The starting design was a minibinder of 80 residues, modelled against a DUF952 domain-containing protein from Spirosomataceae. It lay with its first strand paired to the target's C-terminal strand and its first helix resting alongside.

Target sequence: MATIYHITTKDWWATFENLDYYESPTFNEETFIHLSTTEQVSGVLERYYAGQTNLLKLHVDTEKLSAALKYEQATNNEYFPHLYGRLNKSAVLVVEFI

Starting design: GYEVNAESPEEALEIGINVVEKEILSAEDVANLFIAVAEKAGFGVKGEIERLASKGLTPEELAELLIELIRKEVEKALNQ

Modelled complex:
Amino acid sequence: MATIYHITTKDWWATFENLDYYESPTFNEETFIHLSTTEQVSGVLERYYAGQTNLLKLHVDTEKLSAALKYEQATNNEYFPHLYGRLNKSAVLVVEFI
Amino acid sequence: GYEVNAESPEEALEIGINVVEKEILSAEDVANLFIAVAEKAGFGVKGEIERLASKGLTPEELAELLIELIRKEVEKALNQ
């Protein structure tokens, strides 16, 4: 089981409750969803979500993804997983309330 | 809190083990994770999990006990 993560808000996630897929808030502008490895999650929370409540950490099984996953260099010269397509909810194995 | 999405009791347990192996969790997080695993697997062991969680164990000790508890429930379900 190869797990990567996505941080979103509870309210944004809820707008997809009746759909079998999820899109991040910036998906239409960027064409991919930002994901994070285990080691990258704390940095993402600090950089983009400091002081925010009602956050979710989605645990994503890379083996169940329907869209293409590409590791691309981004913040801090680190390679981050980018999902080029919608996130099929069947790949989301855990919703963690943080 | 946790919601677990699994197709079988065996997969639910595998997910719980994977989270514990990949993340640093408090004892409270461990208990909540395995309550979610047990609920998804259909095992009525929430009270036993809560009882074990009240013993002041380290997160690692608690996880080992809860994994074994759930594993025994999975084995019982397979042997019906």
């Amino acid at each position: 089981m190869a797990t990567i993560y996505h941080i979103t808000t509870k309210d944004w996630w809820a707008t997809f409750e009746n759909l079998d897929y999820y899109e991040s808030p910036t998906f239409n502008e960027e064409t991919f969803i930002h994901l994070s490895t285990t080691e990258q999650v704390s940095g993402v929370l600090e950089r983009y979500y400091a002081g925010q409540t009602n956050l979710l950490k989605l645990h994503v099984d890379t083996e169940k993804l329907s869209a293409a996953l590409k590791y691309e260099q981004a913040t801090n010269n680190e390679y981050f997983p980018h999902l080029y397509g919608r996130l099929n909810k069947s790949a989301v194995l855990v919703v963690e309330f943080i | 809190g946790y919601e677990v999405n699994a197709e079988s009791p065996e997969e639910a347990l595998e997910i719980g083990i994977n989270v514990v192996e990949k993340e640093i969790l408090s004892a409270e997080d461990v208990a909540n994770l395995f309550i979610a695993v047990a609920e998804k697997a259909g095992f009525g062991v929430k009270g036993e999990i809560e009882r074990l969680a009240s013993k002041g164990l380290t997160p690692e000790e608690l996880a080992e006990l809860l994994i074994e508890l759930i594993r025994k429930e999975v084995e019982k379900a397979l042997n019906q």

In the strand, the binder's Gly1, Glu3 and Asn5 formed backbone hydrogen bonds with the target's Phe97, Val95 and Leu93, while the binder's Tyr2 leaned on the target's Glu96. From the helix, Glu14, Ile15 and Asn18 gathered around the target's Met1, Val19 met the target's His59, and Glu11 formed a salt bridge with the target's Lys64. The binder's Glu23, in a loop, reached the target's Tyr5 and Lys57.

Nothing was measured in a laboratory: the structures were predicted, and each outcome was judged from a model's rating of the interface. Each candidate carried one or two substitutions in the binder and was compared with the best design so far, from which it was made.

The first candidate, Gly42Asn, scored level with the starting design and was not kept. The position lay in a binder loop, where neither glycine nor asparagine made lasting contact with the target.

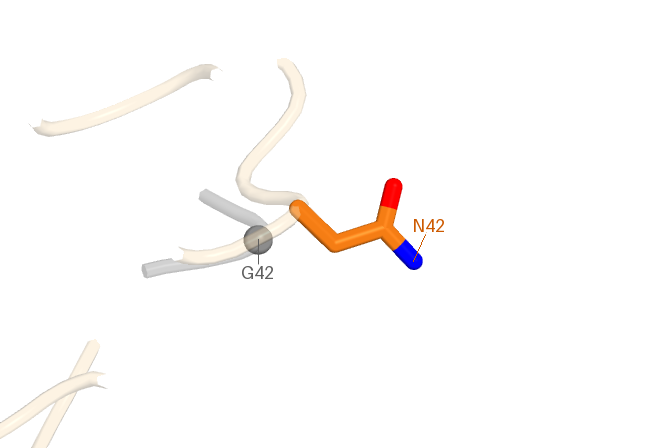
Gly42Asn, with no target residue near enough to draw; in the close-ups, old side chains are gray, new ones orange and target residues blue. Throughout, dashed lines are the polar contacts of just the one model drawn; the text goes by what most predictions agree on, which may be fewer bonds.

Asn5Tyr was predicted to strengthen binding and became the best design so far. Tyrosine preserved the strand's backbone bond and packing with the target's Leu93, gave up asparagine's hydrogen bond to the backbone of Val92, and extended onto Val95. A side chain with more nonpolar surface probably suited this hydrophobic stretch of the target.

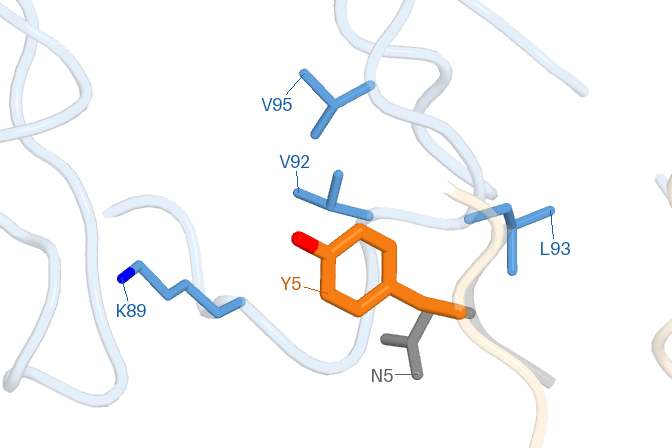
Asn5Tyr beside the target's Lys89, Val92, Leu93 and Val95.

Asn18Asp and Lys22Tyr, both in the first helix, together scored far below the best design so far. Aspartate retained asparagine's contact with the target's Met1 and its hydrogen bond to Thr3. Lysine had rested against that threonine, whereas tyrosine only grazed the target's Thr38. The new negative charge or the bulky ring could have been responsible, but their effects could not be separated.

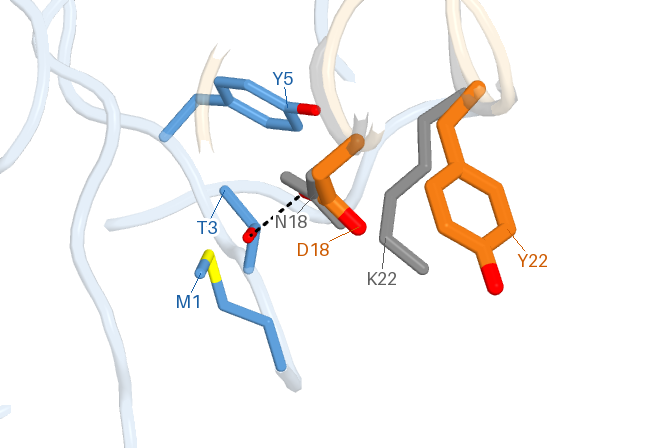
Asn18Asp and Lys22Tyr with the target's Met1, Thr3 and Tyr5.

The pair Gly1Phe and Tyr5Ile was predicted to be tolerated but brought no advantage, so it was set aside. Both strand positions kept their backbone bonds. Phenylalanine added packing against the target's Phe97, which the binder's Glu3 ceased to cover, and isoleucine lay against the target's Val92 and Leu93 instead of Leu93 and Val95. Contacts appeared to have been traded, although opposing effects of the two substitutions might also have cancelled.

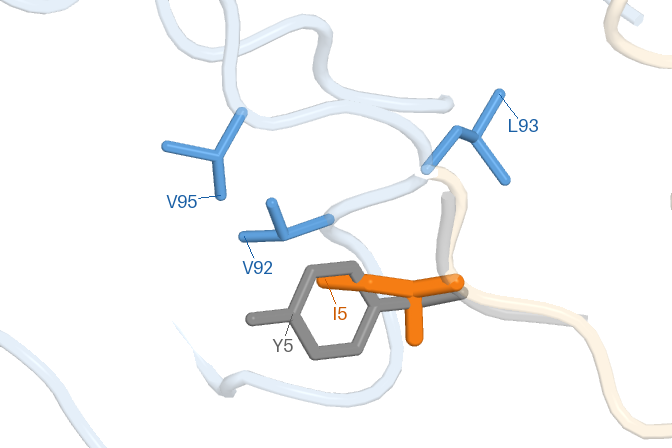
Tyr5Ile against the target's Val92, Leu93 and Val95.

With Val4Ala, computed binding went down sharply. Valine and alanine alike only brushed the target's Leu93, so the contacts did not explain the loss. Valine favors strand conformations more than alanine does, and it may have supported the pairing strand by fitting against the binder's own core.

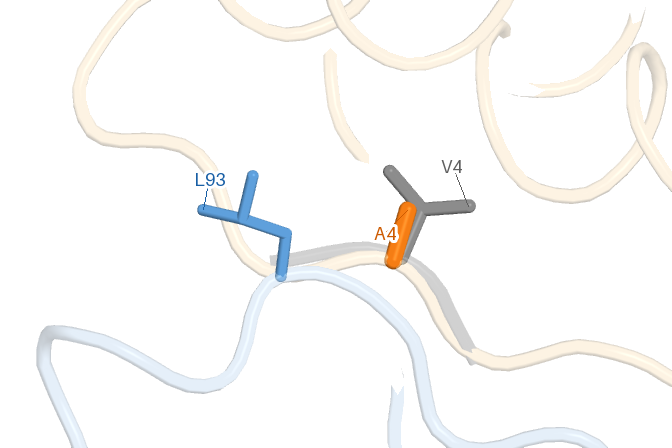
Val4Ala near the target's Leu93.

Combining Glu3Pro with Ile15Tyr gave a much poorer predicted binder, which the model could not place reliably on the target. Glu3 had bonded to the backbone of the target's Val95 and lain against Phe97, while Ile15 had nestled against the target's Met1 and Leu93. Proline lacks the amide hydrogen used in strand pairing, and tyrosine is considerably larger than isoleucine, so either could have disrupted the interface.

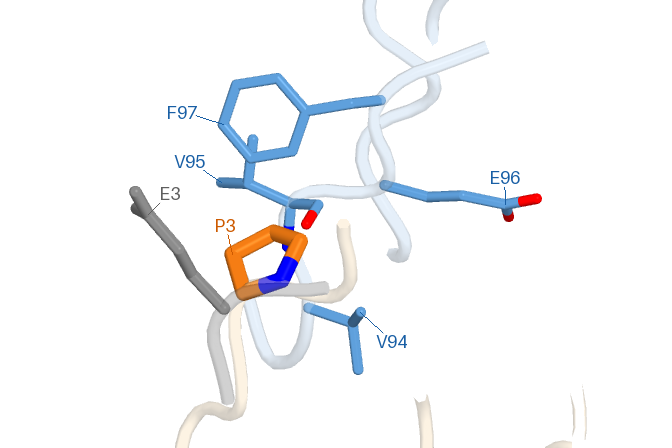
Glu3Pro, laid onto the earlier design's pose, with the target's Val94, Val95, Glu96 and Phe97.

Gly1Val was predicted to weaken binding. Valine maintained the backbone bond to the target's Phe97 and added side-chain packing against it, which left the decline without an evident cause. Extra contact at this end of the strand had now twice come without any predicted benefit.

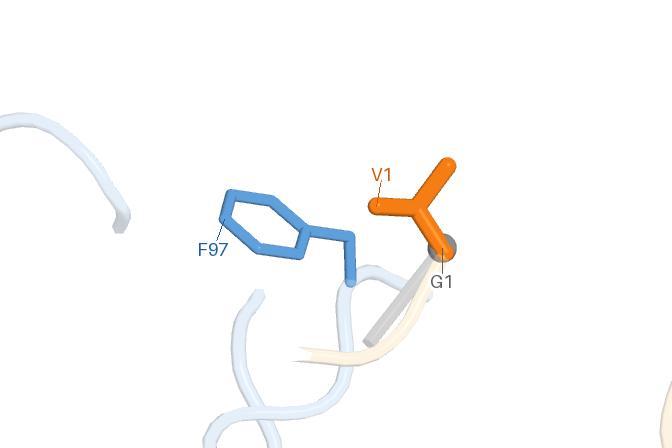
Gly1Val next to the target's Phe97.

Ile15Arg was predicted to be severely damaging. In place of isoleucine's hydrophobic contacts with the target's Met1 and Leu93, arginine hydrogen-bonded to the target's backbone at Ser90 and Val92, and the binder shifted. The binder's Asn18 and Val19 moved onto Leu93, with Val19 also reaching Val94, but its Tyr5 lost both the backbone bond and the packing with Leu93. The salt bridge from Glu11 to the target's Lys64 also broke. A long, charged side chain apparently could not occupy this nonpolar site without displacing its neighbors.

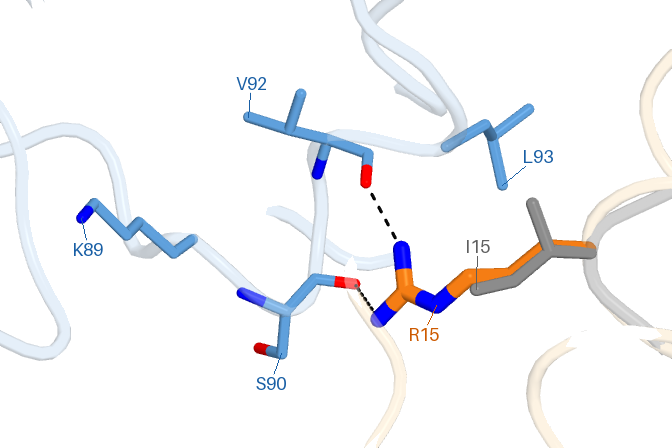
Ile15Arg, with the old binder laid onto the new pose, among the target's Lys89, Ser90, Val92 and Leu93.

Asn18Gly scored below the best design so far. Removing the side chain abolished the hydrogen bond to the target's Thr3 and left only marginal contact with Met1, which the binder's Ile15 also stopped packing against. Asparagine probably helped to seat the target's N-terminus against the helix, and glycine may also have loosened the helix itself.

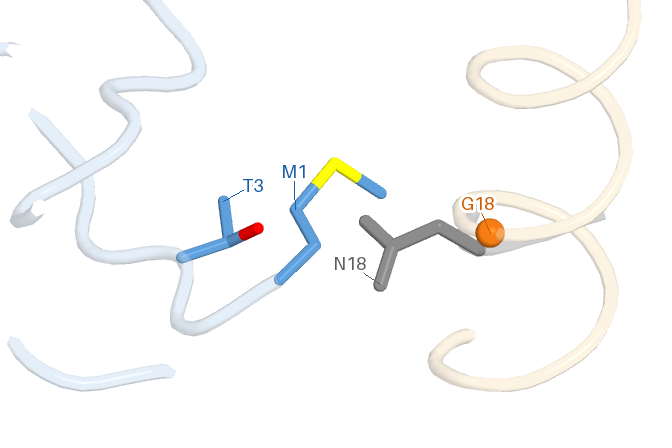
Asn18Gly with the target's Met1 and Thr3.

Val4Trp scored far lower than the best design so far. Valine had scarcely reached the target's Leu93, yet tryptophan left the binder without a dependable placement. Since both a smaller and a larger residue had fared badly, this strand position seemed to require a close fit, perhaps within the binder itself.

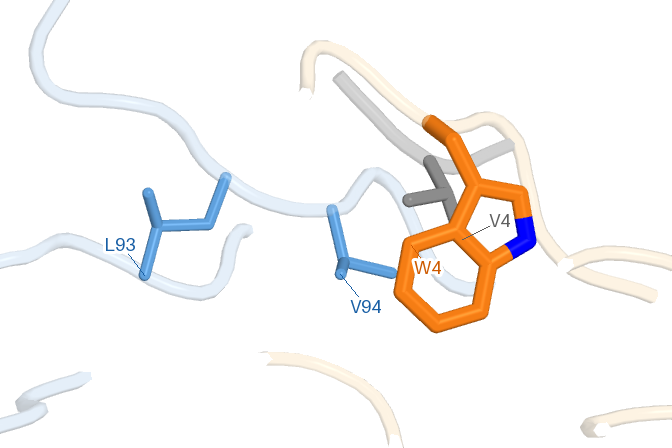
Val4Trp near the target's Leu93 and Val94.

Tyr5Arg left computed binding essentially unchanged, and tyrosine was retained. Arginine kept the backbone bond to the target's Leu93, lay along Val92 and Leu93 without reaching Val95, and hydrogen-bonded to the backbone of Lys89 and Val92. Meanwhile, the binder's Glu3 moved from the target's Phe97 to Val95, and its Lys22 bonded to the backbone of the target's Met1. Arginine's aliphatic stem may have supplied nonpolar surface much as tyrosine did, suggesting that a ring was not required.

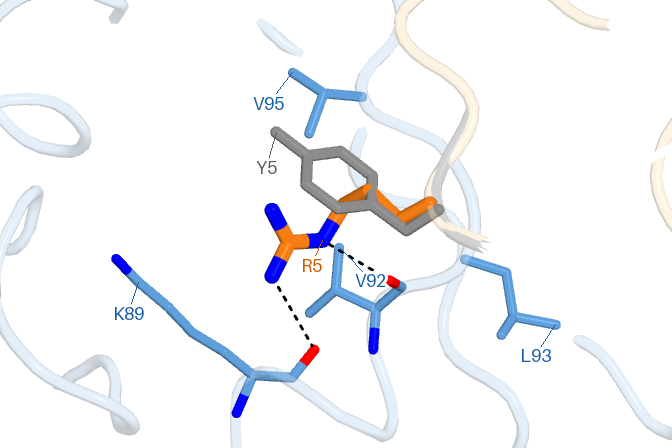
Tyr5Arg with the target's Lys89, Val92, Leu93 and Val95.

Val19Gln was predicted to weaken binding greatly. Valine had packed against the target's His59, whereas glutamine hydrogen-bonded to it and contacted Val94. Although the binder's Lys22 gained a bond to the backbone of the target's Met1, Glu14 and Ile15 lost their packing on that methionine, and Asn18 lost its bond to the target's Thr3. The longer polar side chain seemed to have been accommodated at the expense of the rest of the helix.

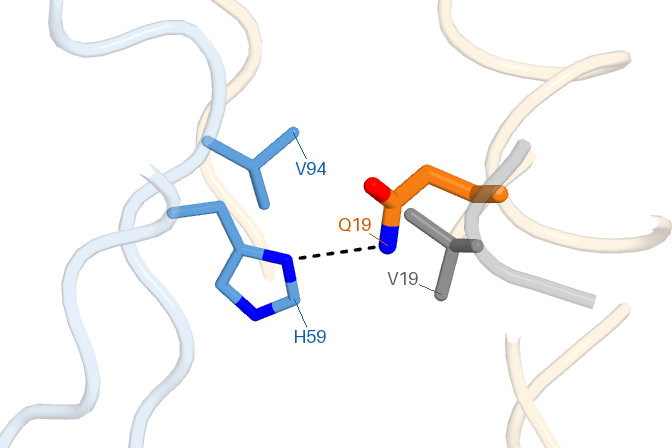
Val19Gln beside the target's His59 and Val94.

Computed binding went down steeply with Ile15Phe. Phenylalanine still packed against the target's Met1 and Leu93, and the binder's Tyr5 even gained contacts with the target's Trp13 and Val92, so no missing interaction accounted for the result. Taken with the arginine and tyrosine candidates, it suggested a site that suited isoleucine's size and shape as well as its hydrophobicity.

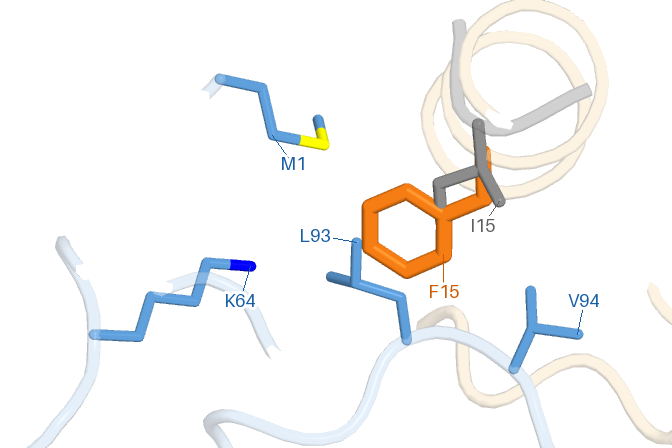
Ile15Phe among the target's Met1, Lys64, Leu93 and Val94.

Tyr2Ser produced a far poorer predicted binder, for which no convincing arrangement on the target emerged. Tyrosine had lain against the target's Glu96, between binder residues that made backbone bonds across the interface. Serine retained a hydroxyl but lacked the broad ring, which may have both covered the target's surface and steadied the strand.

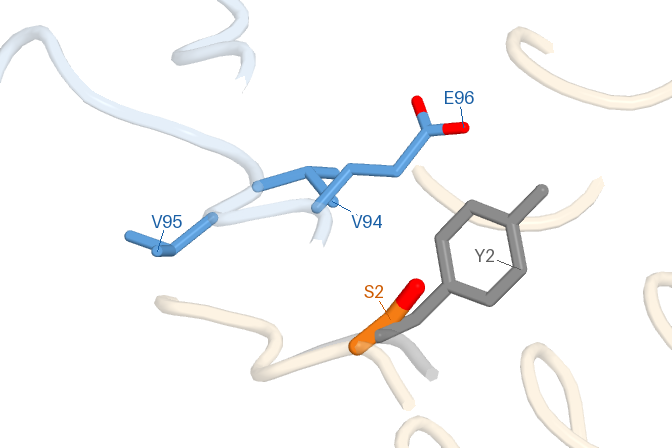
Tyr2Ser with the target's Val94, Val95 and Glu96.

Lys22Asn was predicted to be advantageous and joined Asn5Tyr in the best design so far. Lysine had packed against the target's Thr3, whereas asparagine made only glancing contact with Thr3, Tyr5 and Thr38 of the target. The contacts therefore offered no clear reason for the gain. A short, neutral side chain may simply have fitted this part of the helix more easily than lysine or the tyrosine tried earlier.

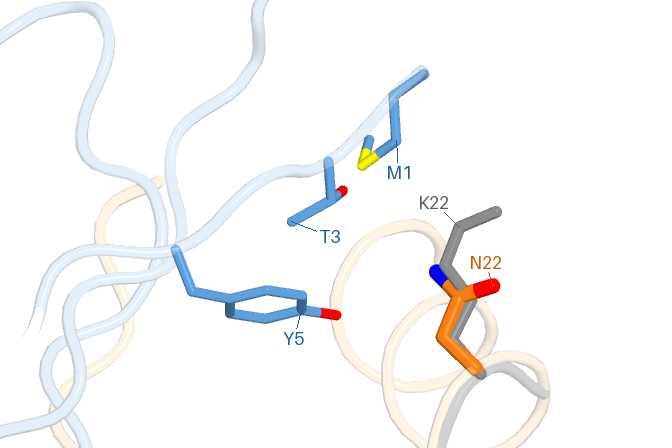
Lys22Asn near the target's Met1, Thr3 and Tyr5.

Tyr2Leu together with Tyr5Lys was predicted to be highly damaging. The two strand tyrosines had covered the target's Glu96 and its Leu93 and Val95, respectively, and without them the binder's position became uncertain. Because the binder had tolerated arginine at position 5 but not serine at position 2, Tyr2Leu was the likelier cause, although neither substitution was tested alone.

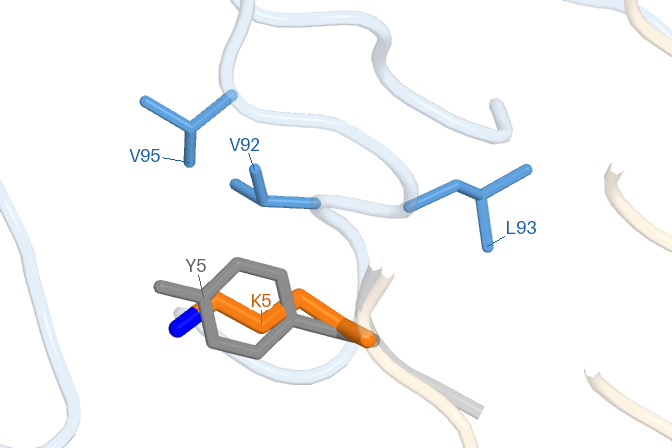
Tyr5Lys beside the target's Val92, Leu93 and Val95.

Glu23Asn with Lys40Ser scored above the best design so far, and both were adopted. Glutamate had hydrogen-bonded to the target's Tyr5 and formed a salt bridge with Lys57, but it also lay close to the like-charged Glu96. Asparagine hydrogen-bonded to both Tyr5 and Lys57 without that repulsion. Position 40, in the binder's second helix, had no persistent target contact before or after. Relief of the charge conflict was a plausible explanation, although an indirect contribution from serine could not be excluded.

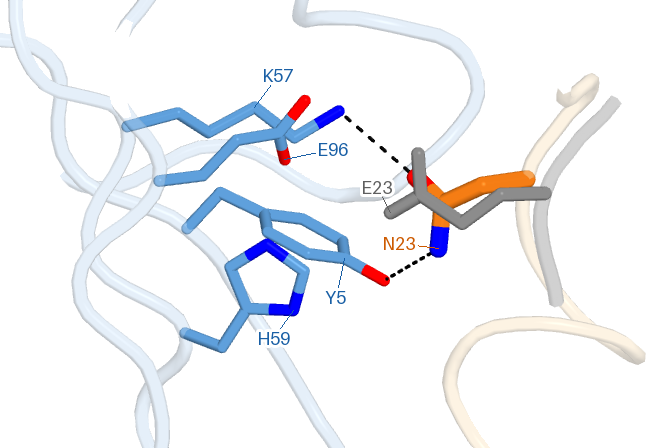
Glu23Asn with the target's Tyr5, Lys57, His59 and Glu96.

The best design overall thus carried Asn5Tyr, Lys22Asn, Glu23Asn and Lys40Ser. It scored far above the starting design, and its interface was modelled with confidence.

Final design: GYEVYAESPEEALEIGINVVENNILSAEDVANLFIAVAESAGFGVKGEIERLASKGLTPEELAELLIELIRKEVEKALNQ

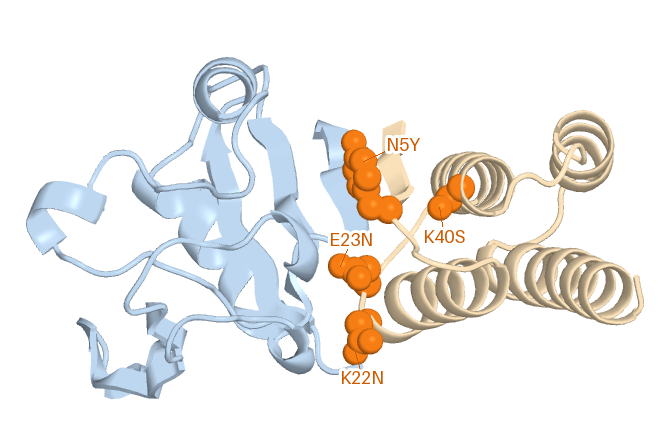
The final complex, with the target in pale blue, the binder in pale orange and the side chains that differ from the start as orange spheres.

For this target, the predictions favored a binder strand paired through positions 1, 3 and 5 with the backbone of the target's Phe97, Val95 and Leu93. That strand did best with tyrosine at position 2 against the target's Glu96 and valine at position 4, and nothing tried improved on glycine at position 1. Position 5 accepted varied side chains able to pack along the target's Leu93, including tyrosine, arginine and, in a paired substitution, isoleucine.

In the helix, the predictions favored compact hydrophobic residues, with Ile15 against the target's Met1 and Leu93 and Val19 against its His59, alongside Asn18 bonding to the target's Thr3. The binder's Glu11 and Glu14 kept their contacts with Lys64 and Met1 but were never varied. Short, neutral polar residues were preferred at position 22 and probably at position 23, where the target's Lys57 and Glu96 presented opposite charges. The predictions argued against resizing position 4, removing the ring at position 2, placing bulk or charge at position 15, stripping the side chain from position 18, making position 19 long and polar, and probably introducing proline into the pairing strand.